Swapping side chains on a minibinder for a Legionella acetyltransferase

A tyrosine, with its broad aromatic ring and polar tip, sits at the end of a helix in this Legionella acetyltransferase, close to a β-strand. That helix and strand form the site considered here for a 64-residue minibinder. All the structures are models, and every effect on binding comes from a computed assessment of the interface, with no experiment behind it.

The target: MQKIKITFDEQEVNQTAKEIGENLRKFNESKIGPFEFKPFTLYLADEKDNISAGIKGEIFEQVCMVQMAWVTEKERHKGLGQKLFKKLEEVAHNYDCEFIQLDTAQFQAKPFYEKLGYRIVATLPRNFKSYTTYIMRKYLKYT

The starting binder: RGWEEDSDGIEIILVMHRSAAKKMIERLKKRLAKTGDPSIWRLLKKLQKALQEPDDDVVKVVLD

Here is the predicted structure of the unmutated complex.
Amino acid sequence: MQKIKITFDEQEVNQTAKEIGENLRKFNESKIGPFEFKPFTLYLADEKDNISAGIKGEIFEQVCMVQMAWVTEKERHKGLGQKLFKKLEEVAHNYDCEFIQLDTAQFQAKPFYEKLGYRIVATLPRNFKSYTTYIMRKYLKYT
Amino acid sequence: RGWEEDSDGIEIILVMHRSAAKKMIERLKKRLAKTGDPSIWRLLKKLQKALQEPDDDVVKVVLD
Repeated sequence: MQKIKITFDEQEVNQTAKEIGENLRKFNESKIGPFEFKPFTLYLADEKDNISAGIKGEIFEQVCMVQMAWVTEKERHKGLGQKLFKKLEEVAHNYDCEFIQLDTAQFQAKPFYEKLGYRIVATLPRNFKSYTTYIMRKYLKYT
Repeated sequence: RGWEEDSDGIEIILVMHRSAAKKMIERLKKRLAKTGDPSIWRLLKKLQKALQEPDDDVVKVVLD
């Protein structure tokens, strides 16, 4: 009879998660064929390599997922975020992405994304401590 | 145009795996053939140059 185990030890979590992930990948590939997540970073750096704004994301098929986005406080309201997301749209277009998707908490940057044309596709109450998370998308046009 | 943005000494940098850069090159060639857009040509050249370094797993390019 099999036992159900739980662990919170970081090394054991990582080791067991590797085996779980390998088996999940095999199952998924049996259903949809080979696939690849394409991670990227897109960032602003000065000549000393200090980063003032950046995006970390992944592209999977026709989806560009933004996982992290940040602009240093002193550079906010200077259009750097808008410039960075404009370049992100060019990157996503170069991979024929149908849309860019991101998560943002209610205390983060929802109005900024709305001004860039992102729209809410899901609302998750209490998904970040007591705060609501919005899942937002911007659909890209191909020609 | 880039001067008007007052980004002196500040660059926008894209980092990706070599396999992703190769796929981007394929798509950029198609778009360049359709549009003749000089900005596409410049990005294509940067990616091709970066890929000439065979030991790097990761491609790093400065965007216009």

Each trial makes one or more swaps in the binder and is compared with the reference, the best design so far. The first reference is the starting binder, which the modelling cannot place reliably on the target.

1. What does I12D/I13F/H17G do to the binder's first strand? Predicted affinity falls. Neither design settles into a dependable position, so there are no contacts to explain the drop, and the swaps are discarded.

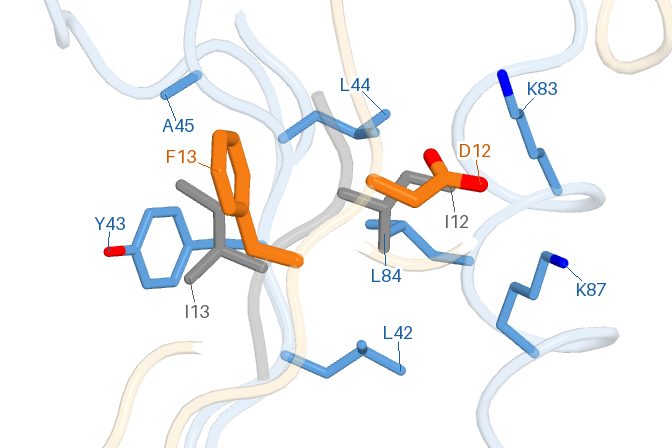
I12D/I13F near target Leu42, Tyr43, Leu44 and Lys87, with old side chains in gray, new ones in orange and target residues in blue. Throughout, dashed lines are the polar contacts of just the one model drawn; the text follows the consensus of the predictions, so the two can differ.

2. How does M24L, in the binder's first helix, fare? Predicted binding is stronger, and this becomes the reference. The binder now has a defined position, with its Leu24 against target Asn94 and Tyr95. Leucine is branched and less flexible than methionine, which may give it a better fit there.

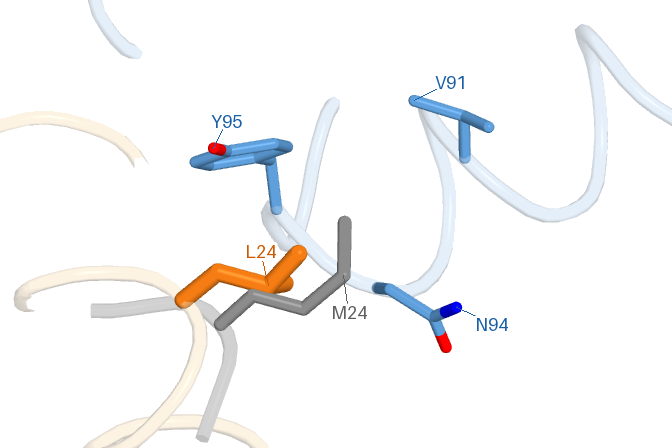
M24L beside target Val91, Asn94 and Tyr95.

3. What comes of the tyrosine pair I10Y/E11Y? Predicted affinity holds about level, so the reference stands. Binder Tyr10 extends isoleucine's contact with target Leu44 to Ala45, Asp46 and Leu80. Binder Tyr11 keeps the backbone hydrogen bond to target Ala45 and adds contact with Glu47. The extra coverage brings no evident benefit.

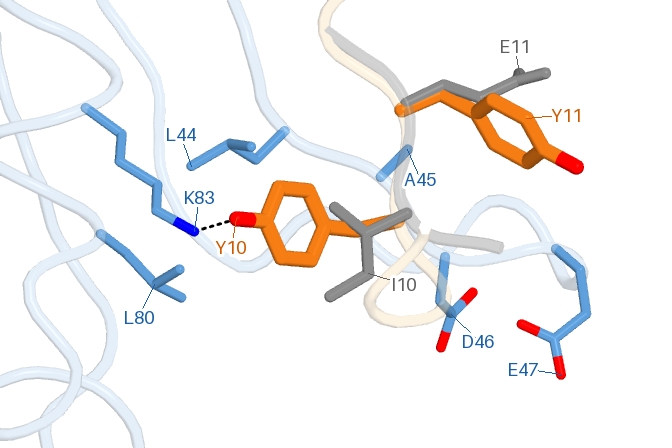
I10Y/E11Y with target Leu44, Ala45, Asp46, Glu47 and Leu80.

4. And I12M/D64Q, in the first strand and at the C-terminus? Predicted binding is essentially unchanged, and the pair is left behind. Binder Met12 lies against target Leu42, Leu44 and Lys87 as isoleucine did, but trades Lys83 for Leu84. Binder Gln64 loses aspartate's faint contact with target Lys87, while binder Leu63 now meets that lysine.

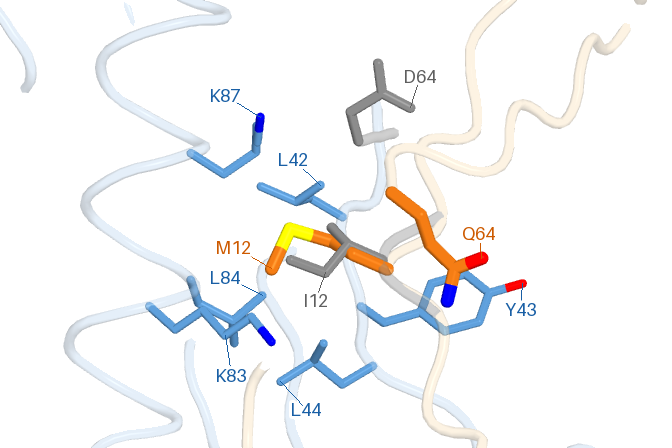
I12M/D64Q near target Leu42, Leu44, Lys83, Leu84 and Lys87.

5. What happens with I12M/H17T? Predicted affinity rises, and both swaps enter the reference. Binder Met12 keeps all of isoleucine's partners and adds target Leu84, plausibly reaching further between the target's strand and helix. Binder Thr17 rests on target Pro39, as histidine did. Elsewhere, binder Leu63 gains contact with target Lys87, and binder Lys23 loses its salt bridge to target Glu36. Neither swap is tested alone, so the gain belongs to the pair.

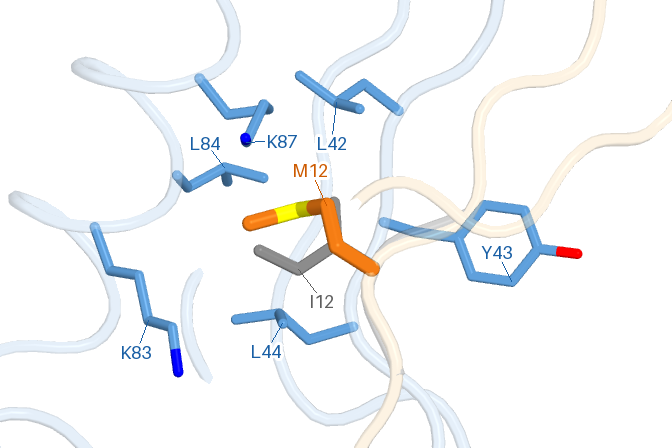
I12M among target Leu42, Leu44, Lys83, Leu84 and Lys87.

6. Where does I10L/L14Y lead? Predicted affinity stays much the same, as does the reference. Binder Leu10 spreads from target Leu44 to Ala45, Asp46, Ser52 and Leu80. Binder Tyr14 retains leucine's contacts with target Phe40 and Val91 but loses Leu42. Gain and loss may cancel, or both may matter little.

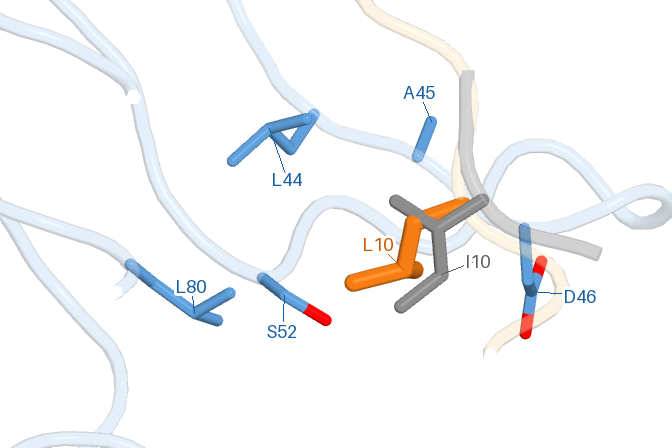
I10L with target Leu44, Ala45, Asp46, Ser52 and Leu80.

7. What about M12A/I13W/L63E, spanning both binder strands? Predicted binding is far weaker, and the variant, which no longer docks reliably, is dropped. In the reference, binder Met12 nestles among the target's leucines, Ile13 pairs with target Tyr43, and Leu63 touches target Lys87. Losing nonpolar bulk at binder positions 12 and 63 is a plausible cause, though the swaps cannot be separated.

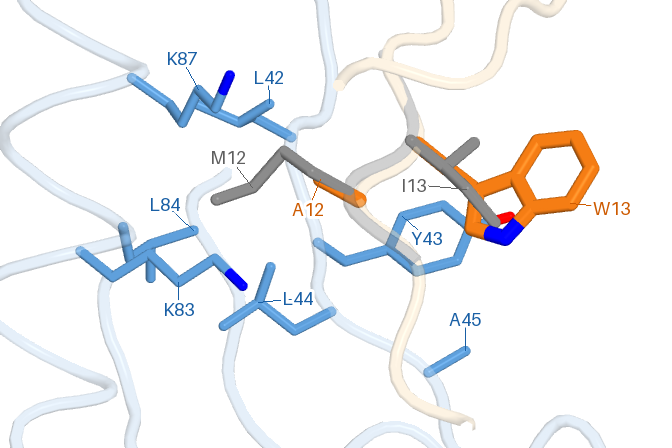
M12A/I13W near target Leu42, Tyr43, Leu44, Leu84 and Lys87.

8. How does the interface respond to E11D/L24A? Predicted affinity falls sharply, and neither swap is kept. Binder Asp11 preserves the backbone bond to target Ala45, whereas binder Ala24 still touches target Tyr95 but no longer reaches Asn94. That makes the missing leucine the likelier cause.

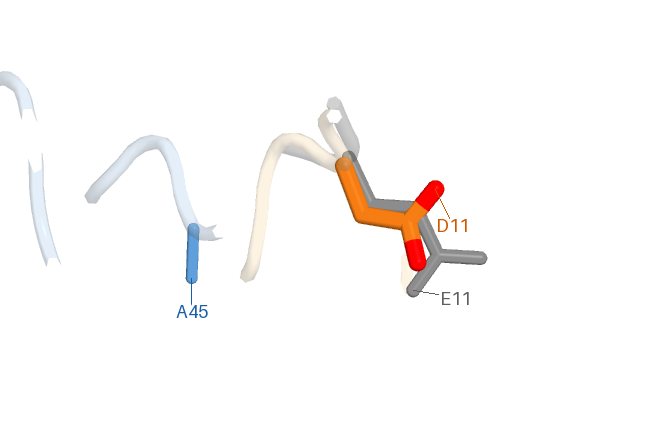
E11D next to target Ala45.

9. What follows from K23E/I40K, one swap in each binder helix? Predicted binding strengthens, giving a new reference. Binder Lys23 only grazed target Glu36. Glu23 lies against target Lys38 and Tyr95 and forms a salt bridge with Lys38, despite the like charge of Glu36 nearby. Binder Lys40 hydrogen-bonds to target Asn94, where isoleucine had no lasting contact, although binder Arg31 loses its hold on that asparagine. Either swap could be responsible.

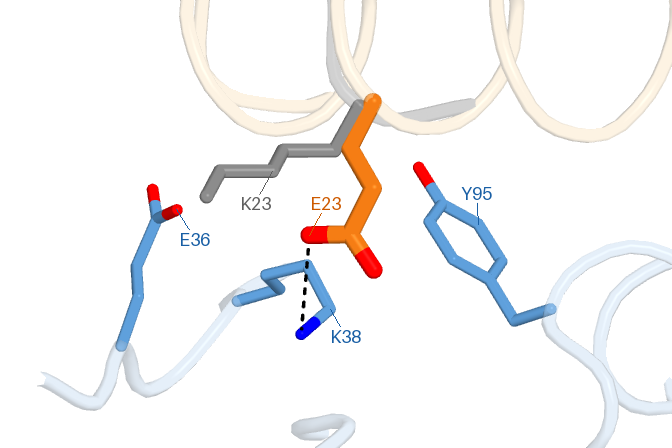
K23E with target Glu36, Lys38 and Tyr95.

10. What is the effect of three aromatics, I10Y/I13W/K60F? Predicted affinity falls, so none is adopted. Binder Tyr10 adds contacts with target Ser52 and Leu80 and a hydrogen bond to Glu75. Binder Trp13 pairs with target Tyr43 as isoleucine did, and Phe60, like the lysine it replaces, only brushes that ring. These contacts do not account for the loss.

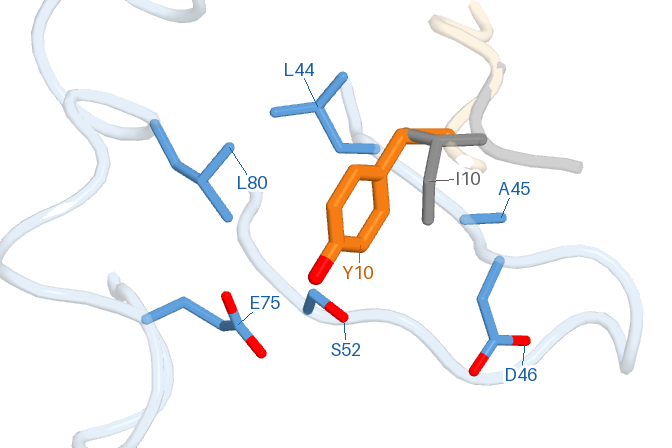
I10Y with target Leu44, Asp46, Ser52, Glu75 and Leu80.

11. How do the helix swaps L24V/L43N turn out? Predicted binding is much weaker, and the reference is retained. Binder Val24 still touches target Asn94 and Tyr95, while binder Asn43 loses leucine's marginal contact with Asn94. Such small contact changes explain little. The shorter valine may fit less well, or removing the leucines may loosen the binder's own fold.

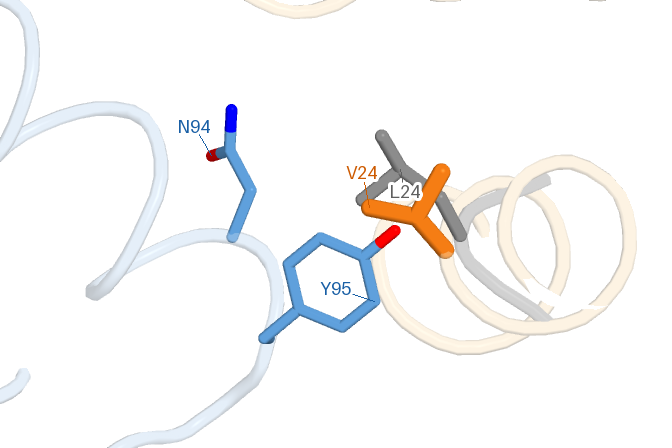
L24V beside target Asn94 and Tyr95.

12. What does M12E do by itself? Predicted affinity falls, and methionine stays. Binder Glu12 makes a salt bridge with target Lys87 and keeps Leu44 and Lys83, but loses Leu42 and Leu84. An ion pair seems to be poor compensation for nonpolar packing in this groove.

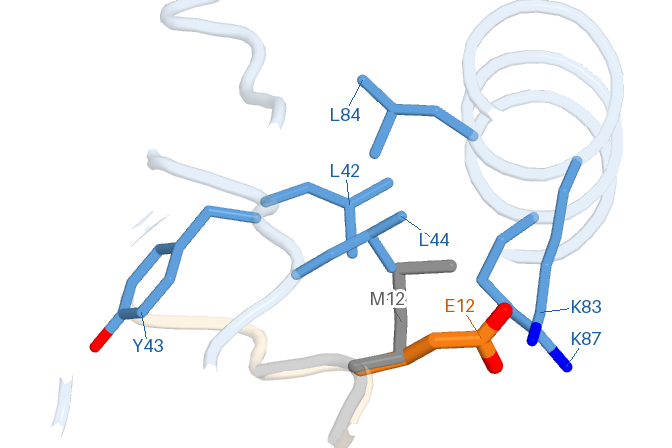
M12E among target Leu42, Leu44, Lys83, Leu84 and Lys87.

13. What does E11W/R27K bring? Predicted binding is about as strong as before, and the reference carries on. Binder Trp11 keeps the backbone bond to target Ala45 and adds contact with Asp46 and Glu47. Binder Lys27 loses arginine's hydrogen bond to the backbone of target Tyr95, but still lies against that residue and forms the salt bridge with Asp96.

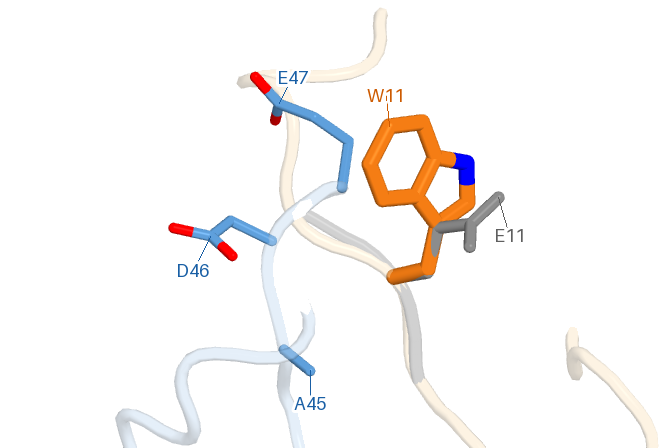
E11W with target Ala45, Asp46 and Glu47.

14. And E11M/I13L, along the binder's first strand? Predicted affinity shows no real change, so the swaps are set aside. The backbone bonds to target Ala45 and Tyr43 persist, as does packing on Tyr43, and binder Lys60 gains a hydrogen bond to that tyrosine. Strand pairing uses main-chain atoms, which probably explains the tolerance.

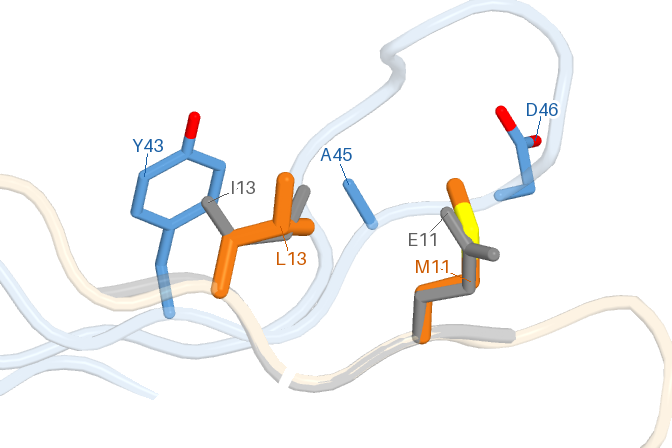
E11M/I13L opposite target Tyr43, Ala45 and Asp46.

15. How does R27K fare alone? Predicted binding is again about the same, and arginine remains. Binder Lys27 keeps the contact with target Tyr95 and the salt bridge to Asp96, so the lost hydrogen bond looks dispensable. By extension, E11W probably did little in trial 13.

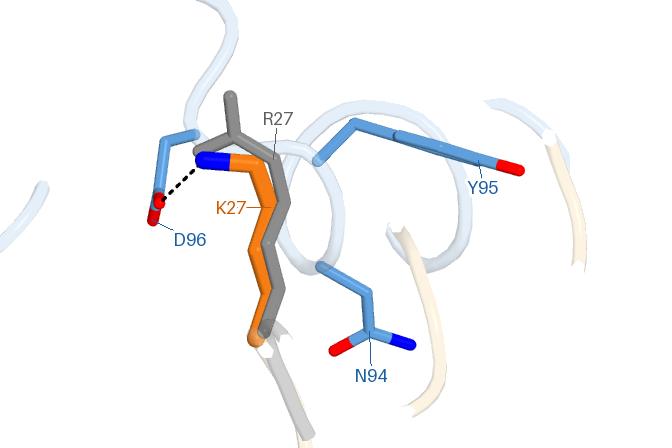
R27K with target Asn94, Tyr95 and Asp96.

16. What results from E11W/R31K/V58W? Predicted affinity rises, and all three join the reference. Binder Trp11 again reaches target Asp46 and Glu47. Binder Lys31 gives up arginine's hydrogen bonds to target His93 and its packing on His93 and Tyr142, lying against Asn94 instead while keeping the salt bridge to Asp96. Binder Trp58 meets target Pro39, where valine had no stable contact. Aromatic rings pack well on proline, making this an appealing explanation, but no variant isolates it.

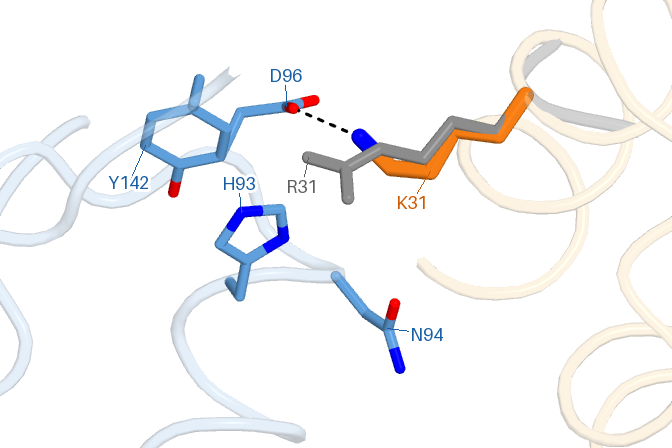
R31K with target His93, Asn94, Asp96 and Tyr142.

17. What about reversing a charge with R27E? Predicted binding is weaker, so the reference keeps arginine. Binder Glu27 loses the interactions with target Tyr95 and puts a negative charge beside Asp96 in place of the salt bridge. Since lysine is tolerated, the position appears to want a long, positive side chain.

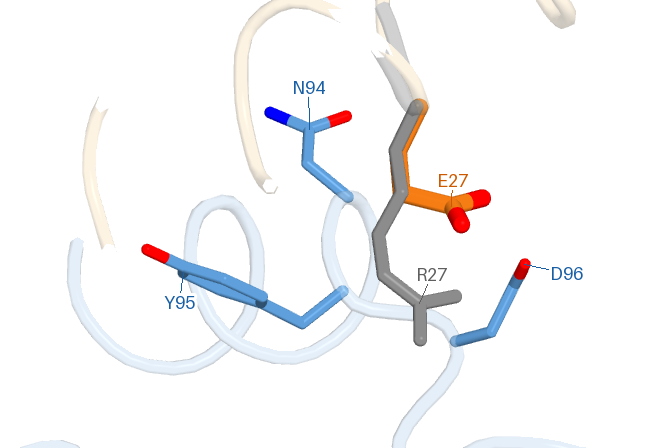
R27E with target Asn94, Tyr95 and Asp96.

18. Where does I13L/L24A/D64P leave the design? Predicted affinity falls steeply, and the variant is discarded, having no dependable position on the target. I13L was tolerated in trial 14, and binder Asp64 only skims target Lys87. Suspicion again rests on removing binder Leu24 from target Asn94 and Tyr95, though the proline could contribute.

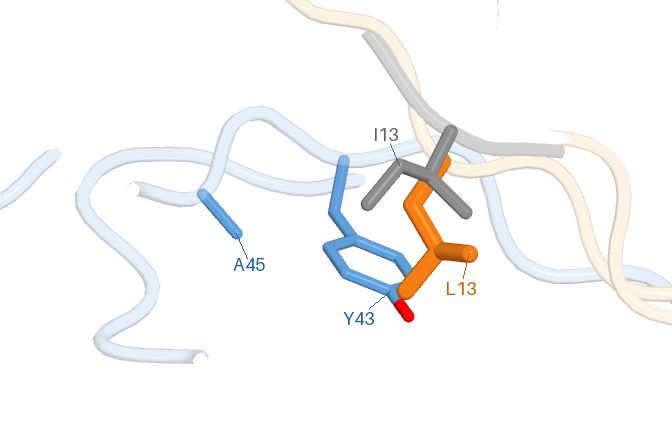
I13L, laid onto the reference's pose, with target Tyr43 and Ala45.

19. What does L63D do in the binder's second strand? Predicted binding weakens, and leucine stays. Binder Asp63 replaces packing on target Lys87 with a salt bridge, while binder Leu14 loses contact with target Val91. As in trial 12, this lysine seems better served by a nonpolar neighbour along its carbon chain than by an acid at its tip.

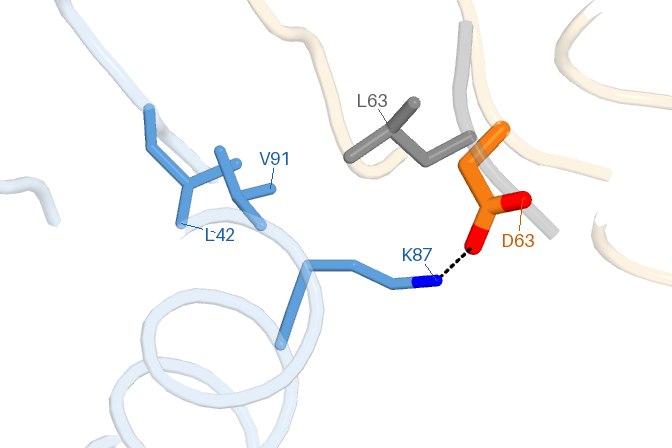
L63D near target Leu42, Lys87 and Val91.

The best design overall comes from trial 16 and carries E11W/I12M/H17T/K23E/M24L/R31K/I40K/V58W. Its predicted binding is far stronger than the starting binder's, and its interface is modelled with confidence.

The final binder: RGWEEDSDGIWMILVMTRSAAKELIERLKKKLAKTGDPSKWRLLKKLQKALQEPDDDWVKVVLD

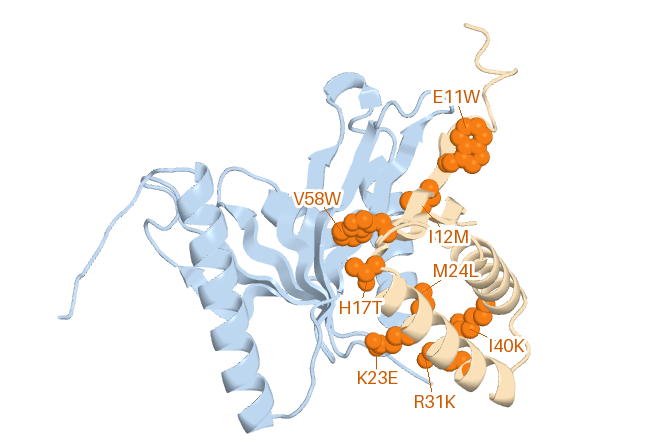
The whole final complex, with the target in pale blue, the binder in pale orange and side chains that differ from the start as orange spheres.

So what does this target want? The predictions favor a binder strand that pairs, through the backbone at positions 11, 13 and 15, with target Ala45, Tyr43 and Thr41. Side chains can vary at binder positions 10 and 11, where extra contact alone earns little. Nonpolar side chains suit the groove beside that strand, with binder Met12 among target Leu42, Leu44 and Leu84, binder Leu14 on target Phe40, Leu42 and Val91, and binder Leu63 along target Lys87.

On the binder's first helix, the predictions favor leucine at position 24, against target Asn94 and Tyr95, and arginine or lysine at 27, facing target Asp96. Binder Glu23 by target Lys38, Lys31 by target Asp96, and Thr17 and Trp58 on target Pro39 are also part of the best model, though each arrived with other swaps.

The predictions argue against acids at binder positions 12, 27 and 63, even where a salt bridge forms. Shrinking positions 12 or 24 also looks risky, since every variant that does so with alanine or valine shows a large predicted loss, albeit alongside other changes.